User: The target is a transcriptional antiterminator from Paraglaciecola.

Target sequence: MKCAEQDYIEIACLYKLRVELLTKNDSRIEGVARDTKYNAHKQECIVIETIERLESVPLDTIIAMRALETNPHFTLLTFSS

Starting antibody Fv: VH: QVQLVQSGAEVKKPGASVKVSCKASGYTFTDHFMHWVRQAPGQGLEWIGKIDPEDGETHFNQKFEDRATLTVDRSTSTVYMELSSLRSEDTAVYYCAKAENLAMDYWGQGTTVTVSS VL: DIQMTQSPSSLSASVGDRVTITCRTSGNVYGYLAWYQQKPGKAPKLLIYNADNLEDAVPSRFSGSGSGTDYTLTISSLQPEDFATYYCQHAYNSPQTFGGGTKVEIK

Predicted complex (target, then binder):
């Protein structure tokens, strides 16, 4: 993940933006960006608060992030691996 | 310099199968989906499917799901598309294309497949 | 499946004209939309991704806009090398379908 892409992950968490993540397996995860943390396999993850639970999503599996609310930083971002 | 080099033209009879190869270079092969798209003579572009070269996971247009197979050989950075039970309407140019930003930023030169009796 | 309808299917224009091509989708694609140029006998070439992002090395006379179900490719001042067929394509879900194409011809 490039430095600029990492900055947008951090912005989403800082402002607790509602986002939709698209992962490599065409799965979608929707919720509020909360924080970043490392999992037990030392992968950096974004923590998403969904309706039911907190989900940790490894950053290297994310191929797109879409803002679900208007903000000055982004609307739709795609990530290079 | 990203490059996708496809195998040569094929002539097939109805009911046969064809296997087209796409050899990638100039980028990290396993970091990007590979798409397959076809174009019949005088027609538009038709999406066949995509494969993740890292784990071999595939996603297909339902139209092709029962006849198309996508595979990878990571050691040669090559993707293969096989289409079985060929019909005359499968006559087309078949393209592989590298994903970037959920779009197809580099394309192979195309492989003409002709299906005739 | 999301259907992609391009308008017009063809148009004739002169060098220097402003050209507008539209792509209407049967369901919201949320900006997951790309535009391609194809010349006869050649593979398509990516112009625009994510609805309005210009691909590297693509001339700035090309631009994309739109949201929801309505998207537009604009060529601000048509050049001789821009006579081609243009396709939209969504990347929201599978199948990642293409529009029917718009042929831009010399008047």

Advisor: All structures and binding changes here are computed predictions, not laboratory measurements.

User: Numbering each chain sequentially, with H: for heavy, L: for light and no prefix for the target, what does H:D52W/L:Y30Q do?

Advisor: The modelled interface deteriorates sharply. Originally, H:Asp52 in CDR-H2 grazes Lys24, and L:Tyr30 in CDR-L1 rests against Arg66. The variant has no reliable placement, so either the added bulk or the lost ring could be responsible.

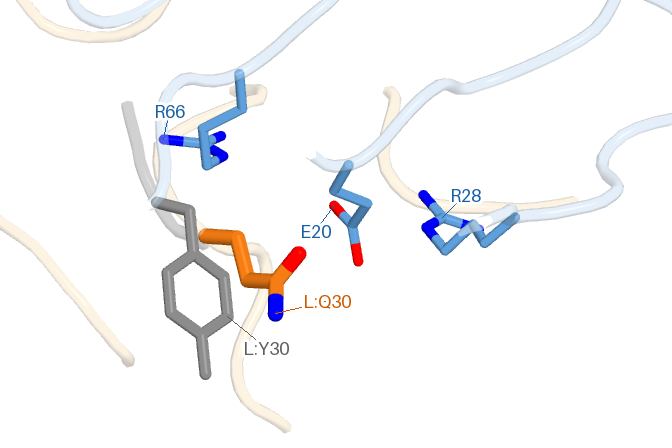
L:Y30Q is shown with the old side chain gray, the new one orange, and target Glu20, Arg28 and Arg66 blue. Throughout, dashed lines are the polar contacts of just the one model drawn; the discussion ignores those that don't recur across predictions.

User: What about H:D31S/H:E57T/H:N101Y/L:Y30Q?

Advisor: It scores far below the start, with no dependable pose. Besides L:Tyr30, it replaces H:Asp31 against Ser81, H:Glu57 against Asn25, and H:Asn101, which hydrogen-bonds to Thr78. Their effects cannot be separated.

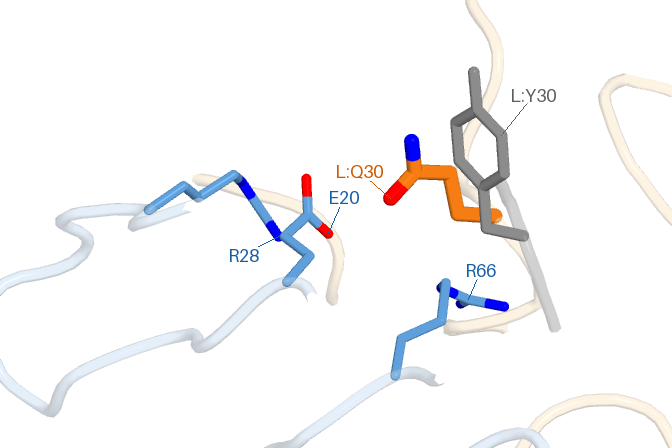
L:Y30Q appears with target Glu20, Arg28 and Arg66.

User: And H:K50E/H:H59R, in CDR-H2?

Advisor: This scores below the start. Both original residues hold Asp26, H:Lys50 by a salt bridge and H:His59 by a hydrogen bond. The new arrangement is uncertain, but glutamate would plausibly repel that aspartate.

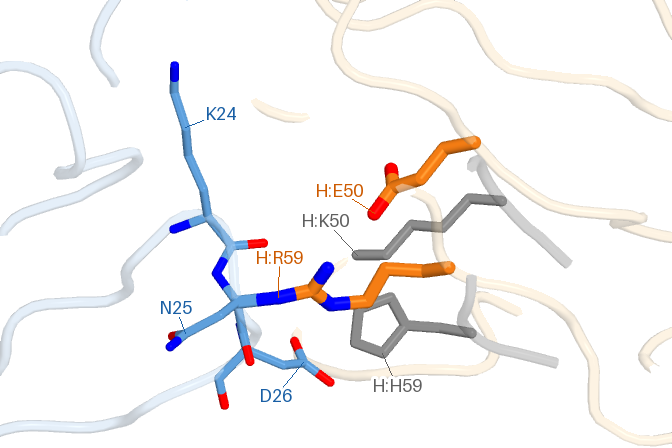
H:K50E/H:H59R is drawn with target Lys24, Asn25 and Asp26.

User: How does H:F33L/H:E100P/L:N50T/L:Y92R fare?

Advisor: It comes out about level, so the start is kept. H:Leu33 loses the phenylalanine's contact with Lys24, and L:Thr50 loses the asparagine's hydrogen bond to Thr78. The antibody shifts, and new interactions may compensate: L:Arg92 bonds to the Asp26 backbone, H:Asp52 pairs with Lys24, and the CDR-H1 backbone bonds to Ser81.

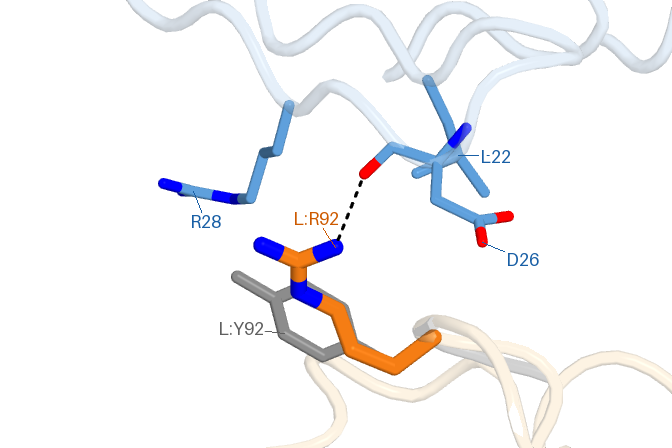
L:Y92R is shown with target Leu22, Asp26 and Arg28, the old binder overlaid on the new pose.

User: What happens with L:Y30K/L:Y92F?

Advisor: The modelled interface deteriorates greatly, leaving no trustworthy pose. The two tyrosines lie against Arg66 and Arg28, respectively. Phenylalanine preserves a ring, whereas lysine brings positive charge toward Arg66, making it the likelier cause.

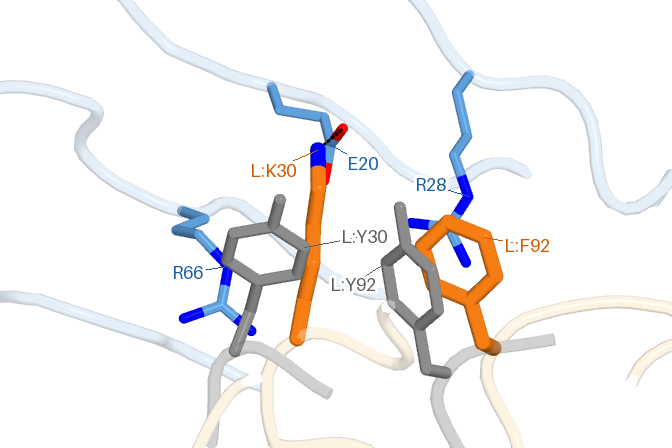
L:Y30K/L:Y92F appears with target Glu20, Arg28 and Arg66.

User: And L:G31L/L:Q96R?

Advisor: The modelled interface improves, making this the best design so far. In CDR-L1, L:Gly31 hardly reaches Leu76, while leucine settles against both Thr75 and Leu76. L:Arg96 in CDR-L3, like the glutamine before it, makes no lasting target contact, and H:Asp31 loses its packing with Ser81. Added nonpolar contact is a plausible explanation, though neither substitution is tested alone.

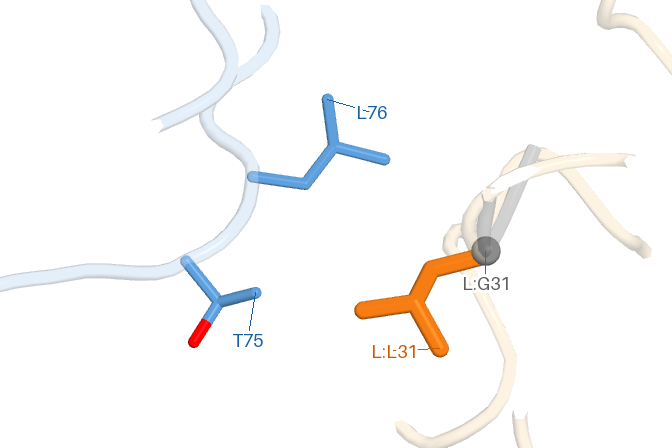
L:G31L is drawn with target Thr75 and Leu76.

User: With those carried forward, what does L:Y32V/L:N50Q do?

Advisor: It scores far below the best design so far and cannot be placed reliably. L:Tyr32 covers Ala64 and Leu76, while L:Asn50 in CDR-L2 touches Leu76 and hydrogen-bonds to Thr78. Valine may be too short for that patch, and glutamine too long for that bond.

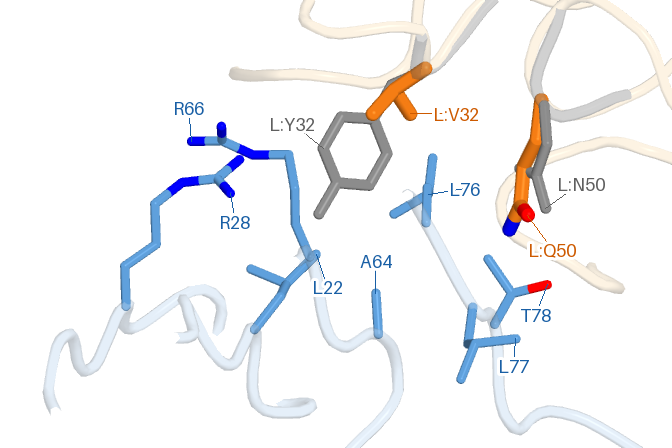
L:Y32V/L:N50Q is overlaid on the earlier pose, with target residues including Ala64, Leu76 and Thr78.

User: What about H:L102G/L:Y30K?

Advisor: The modelled interface deteriorates severely, and the pose is unresolved. H:Leu102 in CDR-H3 nestles against Leu22, Ile63 and Thr78, a largely nonpolar surface that glycine has no side chain to cover. Lysine near Arg66 may add repulsion.

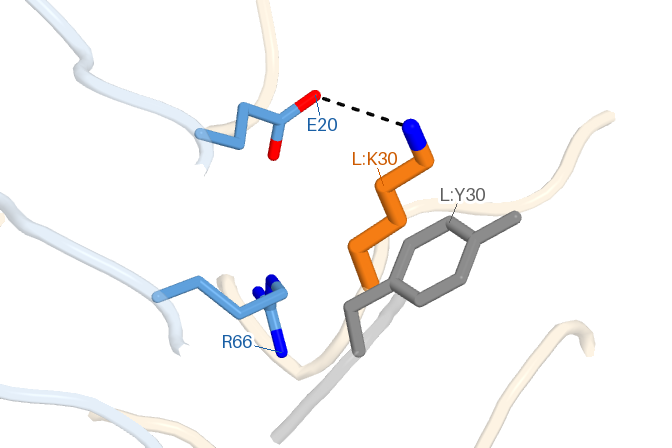
L:Y30K appears with target Glu20 and Arg66.

User: How does L:Y30F/L:Y32W compare?

Advisor: It falls far below the best design so far, with no convincing pose. Keeping aromatic rings opposite Arg66, Ala64 and Leu76 is apparently insufficient. The tyrosine hydroxyls may matter, or tryptophan may be too large.

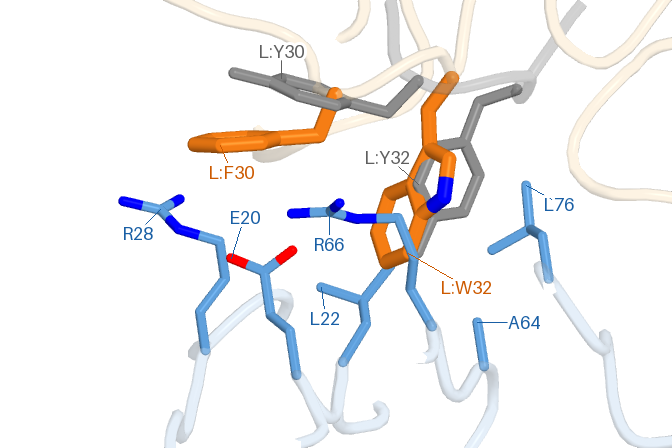
L:Y30F/L:Y32W is shown with target residues including Ala64, Arg66 and Leu76.

User: And H:L102Q/L:Y32L?

Advisor: The modelled interface deteriorates markedly. New contacts cannot be assigned, but glutamine would bring a polar amide to Leu22 and Ile63, and leucine may cover Ala64 and Leu76 less well than tyrosine does.

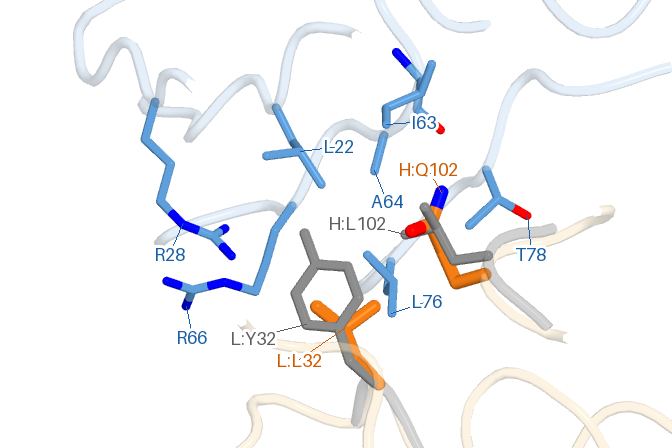
H:L102Q/L:Y32L is overlaid on the earlier pose, with target residues including Leu22, Ile63, Ala64 and Leu76.

User: What comes of H:E100S/L:Y92D?

Advisor: This variant scores far below the best design so far and lacks a settled pose. H:Glu100 only brushes Ser80, whereas L:Tyr92 lies along Arg28 and bonds to it through its own backbone. Aspartate offers a complementary charge, but perhaps cannot replace the ring's broad contact.

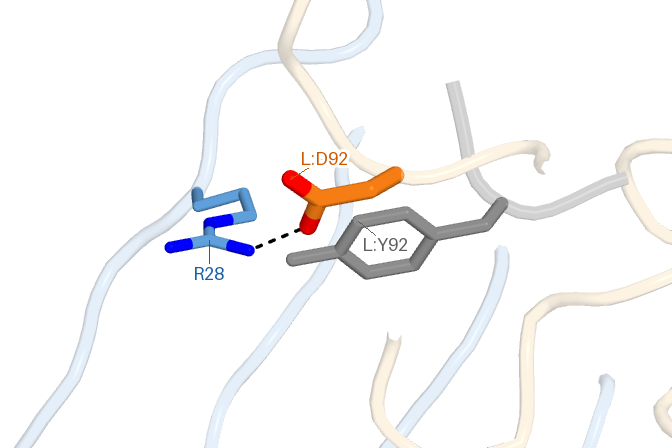
L:Y92D is drawn with target Arg28.

User: What about H:E100D/H:N101K, in CDR-H3?

Advisor: The modelled interface improves greatly, and both substitutions join the best design so far. The shorter H:Asp100 lightly touches Phe79, Ser80 and Ser81. H:Lys101 still lies against Thr78, as the asparagine does in the parent, and its backbone hydrogen-bonds to Thr78 and to the backbone of Phe79. Lysine forms no salt bridge with the target, so the pair may work by seating the loop better along this strand.

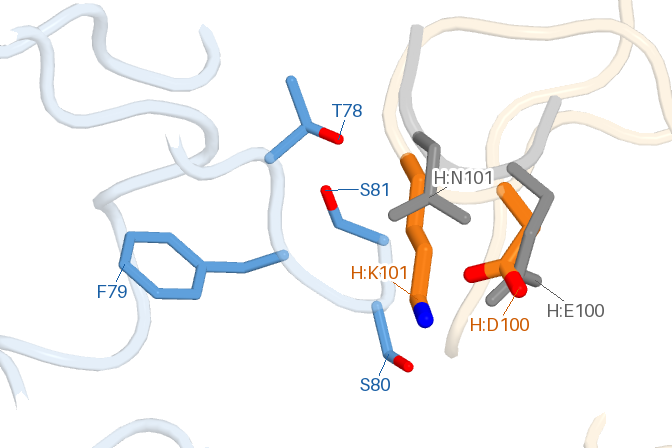
H:E100D/H:N101K appears with target Thr78, Phe79, Ser80 and Ser81.

User: On that background, how does H:F33L/L:Y92R do?

Advisor: It scores below the best design so far. H:Leu33 retains contact with Lys24 and makes a backbone bond with Ser81. L:Arg92 keeps the Arg28 contacts and gains a salt bridge to Glu20, while L:Arg96 pairs with Asp26. However, L:Arg92 also sits close to the positive charges of Arg28 and Arg66. That repulsion, or the loss of aromatic rings, may outweigh the new bonds.

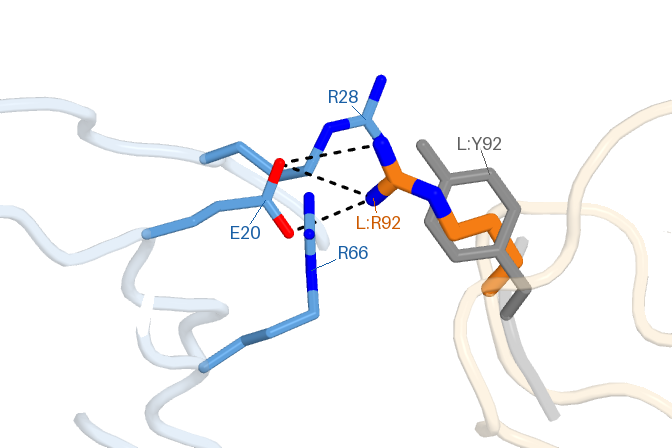
L:Y92R is shown with target Glu20, Arg28 and Arg66.

User: And L:Y30E/L:R96L?

Advisor: The modelled interface deteriorates. L:Glu30 stays against Arg66 and adds a salt bridge, but elsewhere H:Glu54 loses its bridge to Lys24 and H:Leu102 leaves Ile63. Neither residue at light position 96 contacts the target steadily, so any effect there is probably indirect.

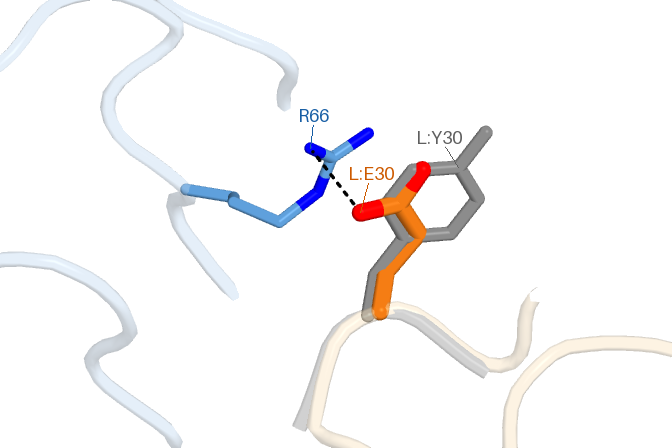
L:Y30E is drawn with target Arg66.

User: What does L:L33F/L:Y49L/L:N53I/L:Y92F do?

Advisor: It scores above the best design so far and replaces it. L:Phe92 preserves the packing and backbone bond with Arg28, suggesting that the hydroxyl is dispensable. Light positions 33 and 53 make no persistent target contact before or after, and framework position 49 only skims Thr78. H:Lys101 gains packing against Phe79, while L:Asn50 loses it against Leu76. These contacts do not clearly explain the gain.

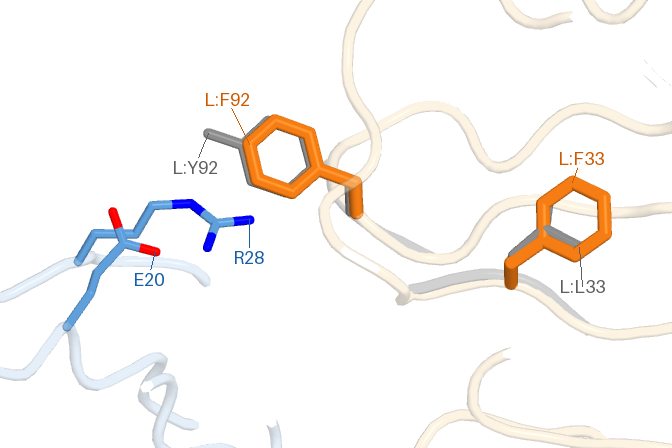
L:L33F/L:Y92F appears with target Glu20 and Arg28.

User: And H:H32R/H:D100I/L:L31S/L:N93F?

Advisor: The modelled interface deteriorates steeply, with no reliable pose. In the parent, H:His32 rests against Ser81, H:Asp100 hydrogen-bonds to Ser80, L:Leu31 covers Thr75 and Leu76, and L:Asn93 grazes Arg28. Isoleucine cannot make a side-chain hydrogen bond and serine offers little nonpolar surface, though any of the substitutions could contribute.

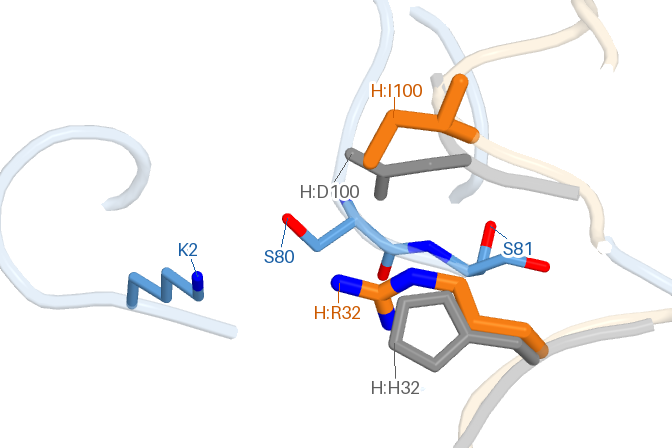
H:H32R/H:D100I is overlaid on the earlier pose, with target Lys2, Ser80 and Ser81.

User: Which design is best overall?

Advisor: The one carrying H:E100D/H:N101K and L:G31L/L:L33F/L:Y49L/L:N53I/L:Y92F/L:Q96R. It scores far above the start, and its interface is predicted with confidence.

Final design: VH: QVQLVQSGAEVKKPGASVKVSCKASGYTFTDHFMHWVRQAPGQGLEWIGKIDPEDGETHFNQKFEDRATLTVDRSTSTVYMELSSLRSEDTAVYYCAKADKLAMDYWGQGTTVTVSS VL: DIQMTQSPSSLSASVGDRVTITCRTSGNVYLYFAWYQQKPGKAPKLLILNADILEDAVPSRFSGSGSGTDYTLTISSLQPEDFATYYCQHAFNSPRTFGGGTKVEIK

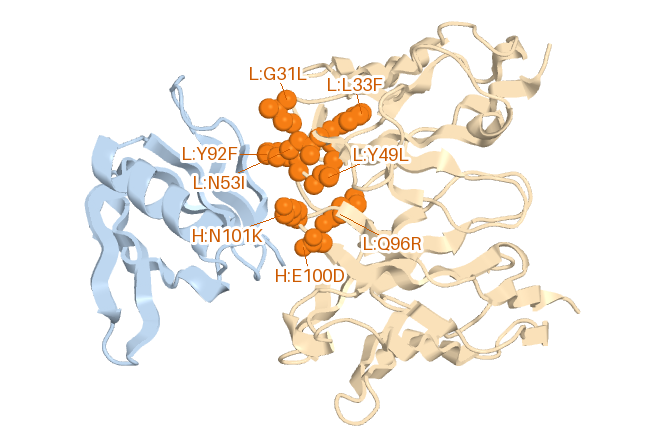
The final complex shows the target in pale blue and the binder in pale orange, with side chains that differ from the start as orange spheres.

User: What does this target want from a binder?

Advisor: The predictions favor a CDR-H3 that follows the target's last strand, with H:Lys101 bonding through its backbone to Thr78 and Phe79, and H:Asp100 bonding to Ser80. They also favor covering the neighboring nonpolar surface: H:Leu102 on Leu22 and Ile63, L:Leu31 on Thr75 and Leu76, and L:Tyr32 on Ala64 and Leu76.

The target's arginines appear to suit aromatic rings, with L:Tyr30 against Arg66 and tyrosine or phenylalanine at light position 92 against Arg28. Polar partners complete the site: H:Lys50 with Asp26, H:Glu54 with Lys24, and L:Asn50 with Thr78.

Every variant combines substitutions, so rules for single positions remain inferences. Still, the predictions argue against replacing L:Tyr30 or L:Tyr32, making heavy position 102 tiny or polar, placing an acid opposite Asp26, or crowding Arg28 and Arg66 with positive charge. A new salt bridge does not guarantee a better modelled interface.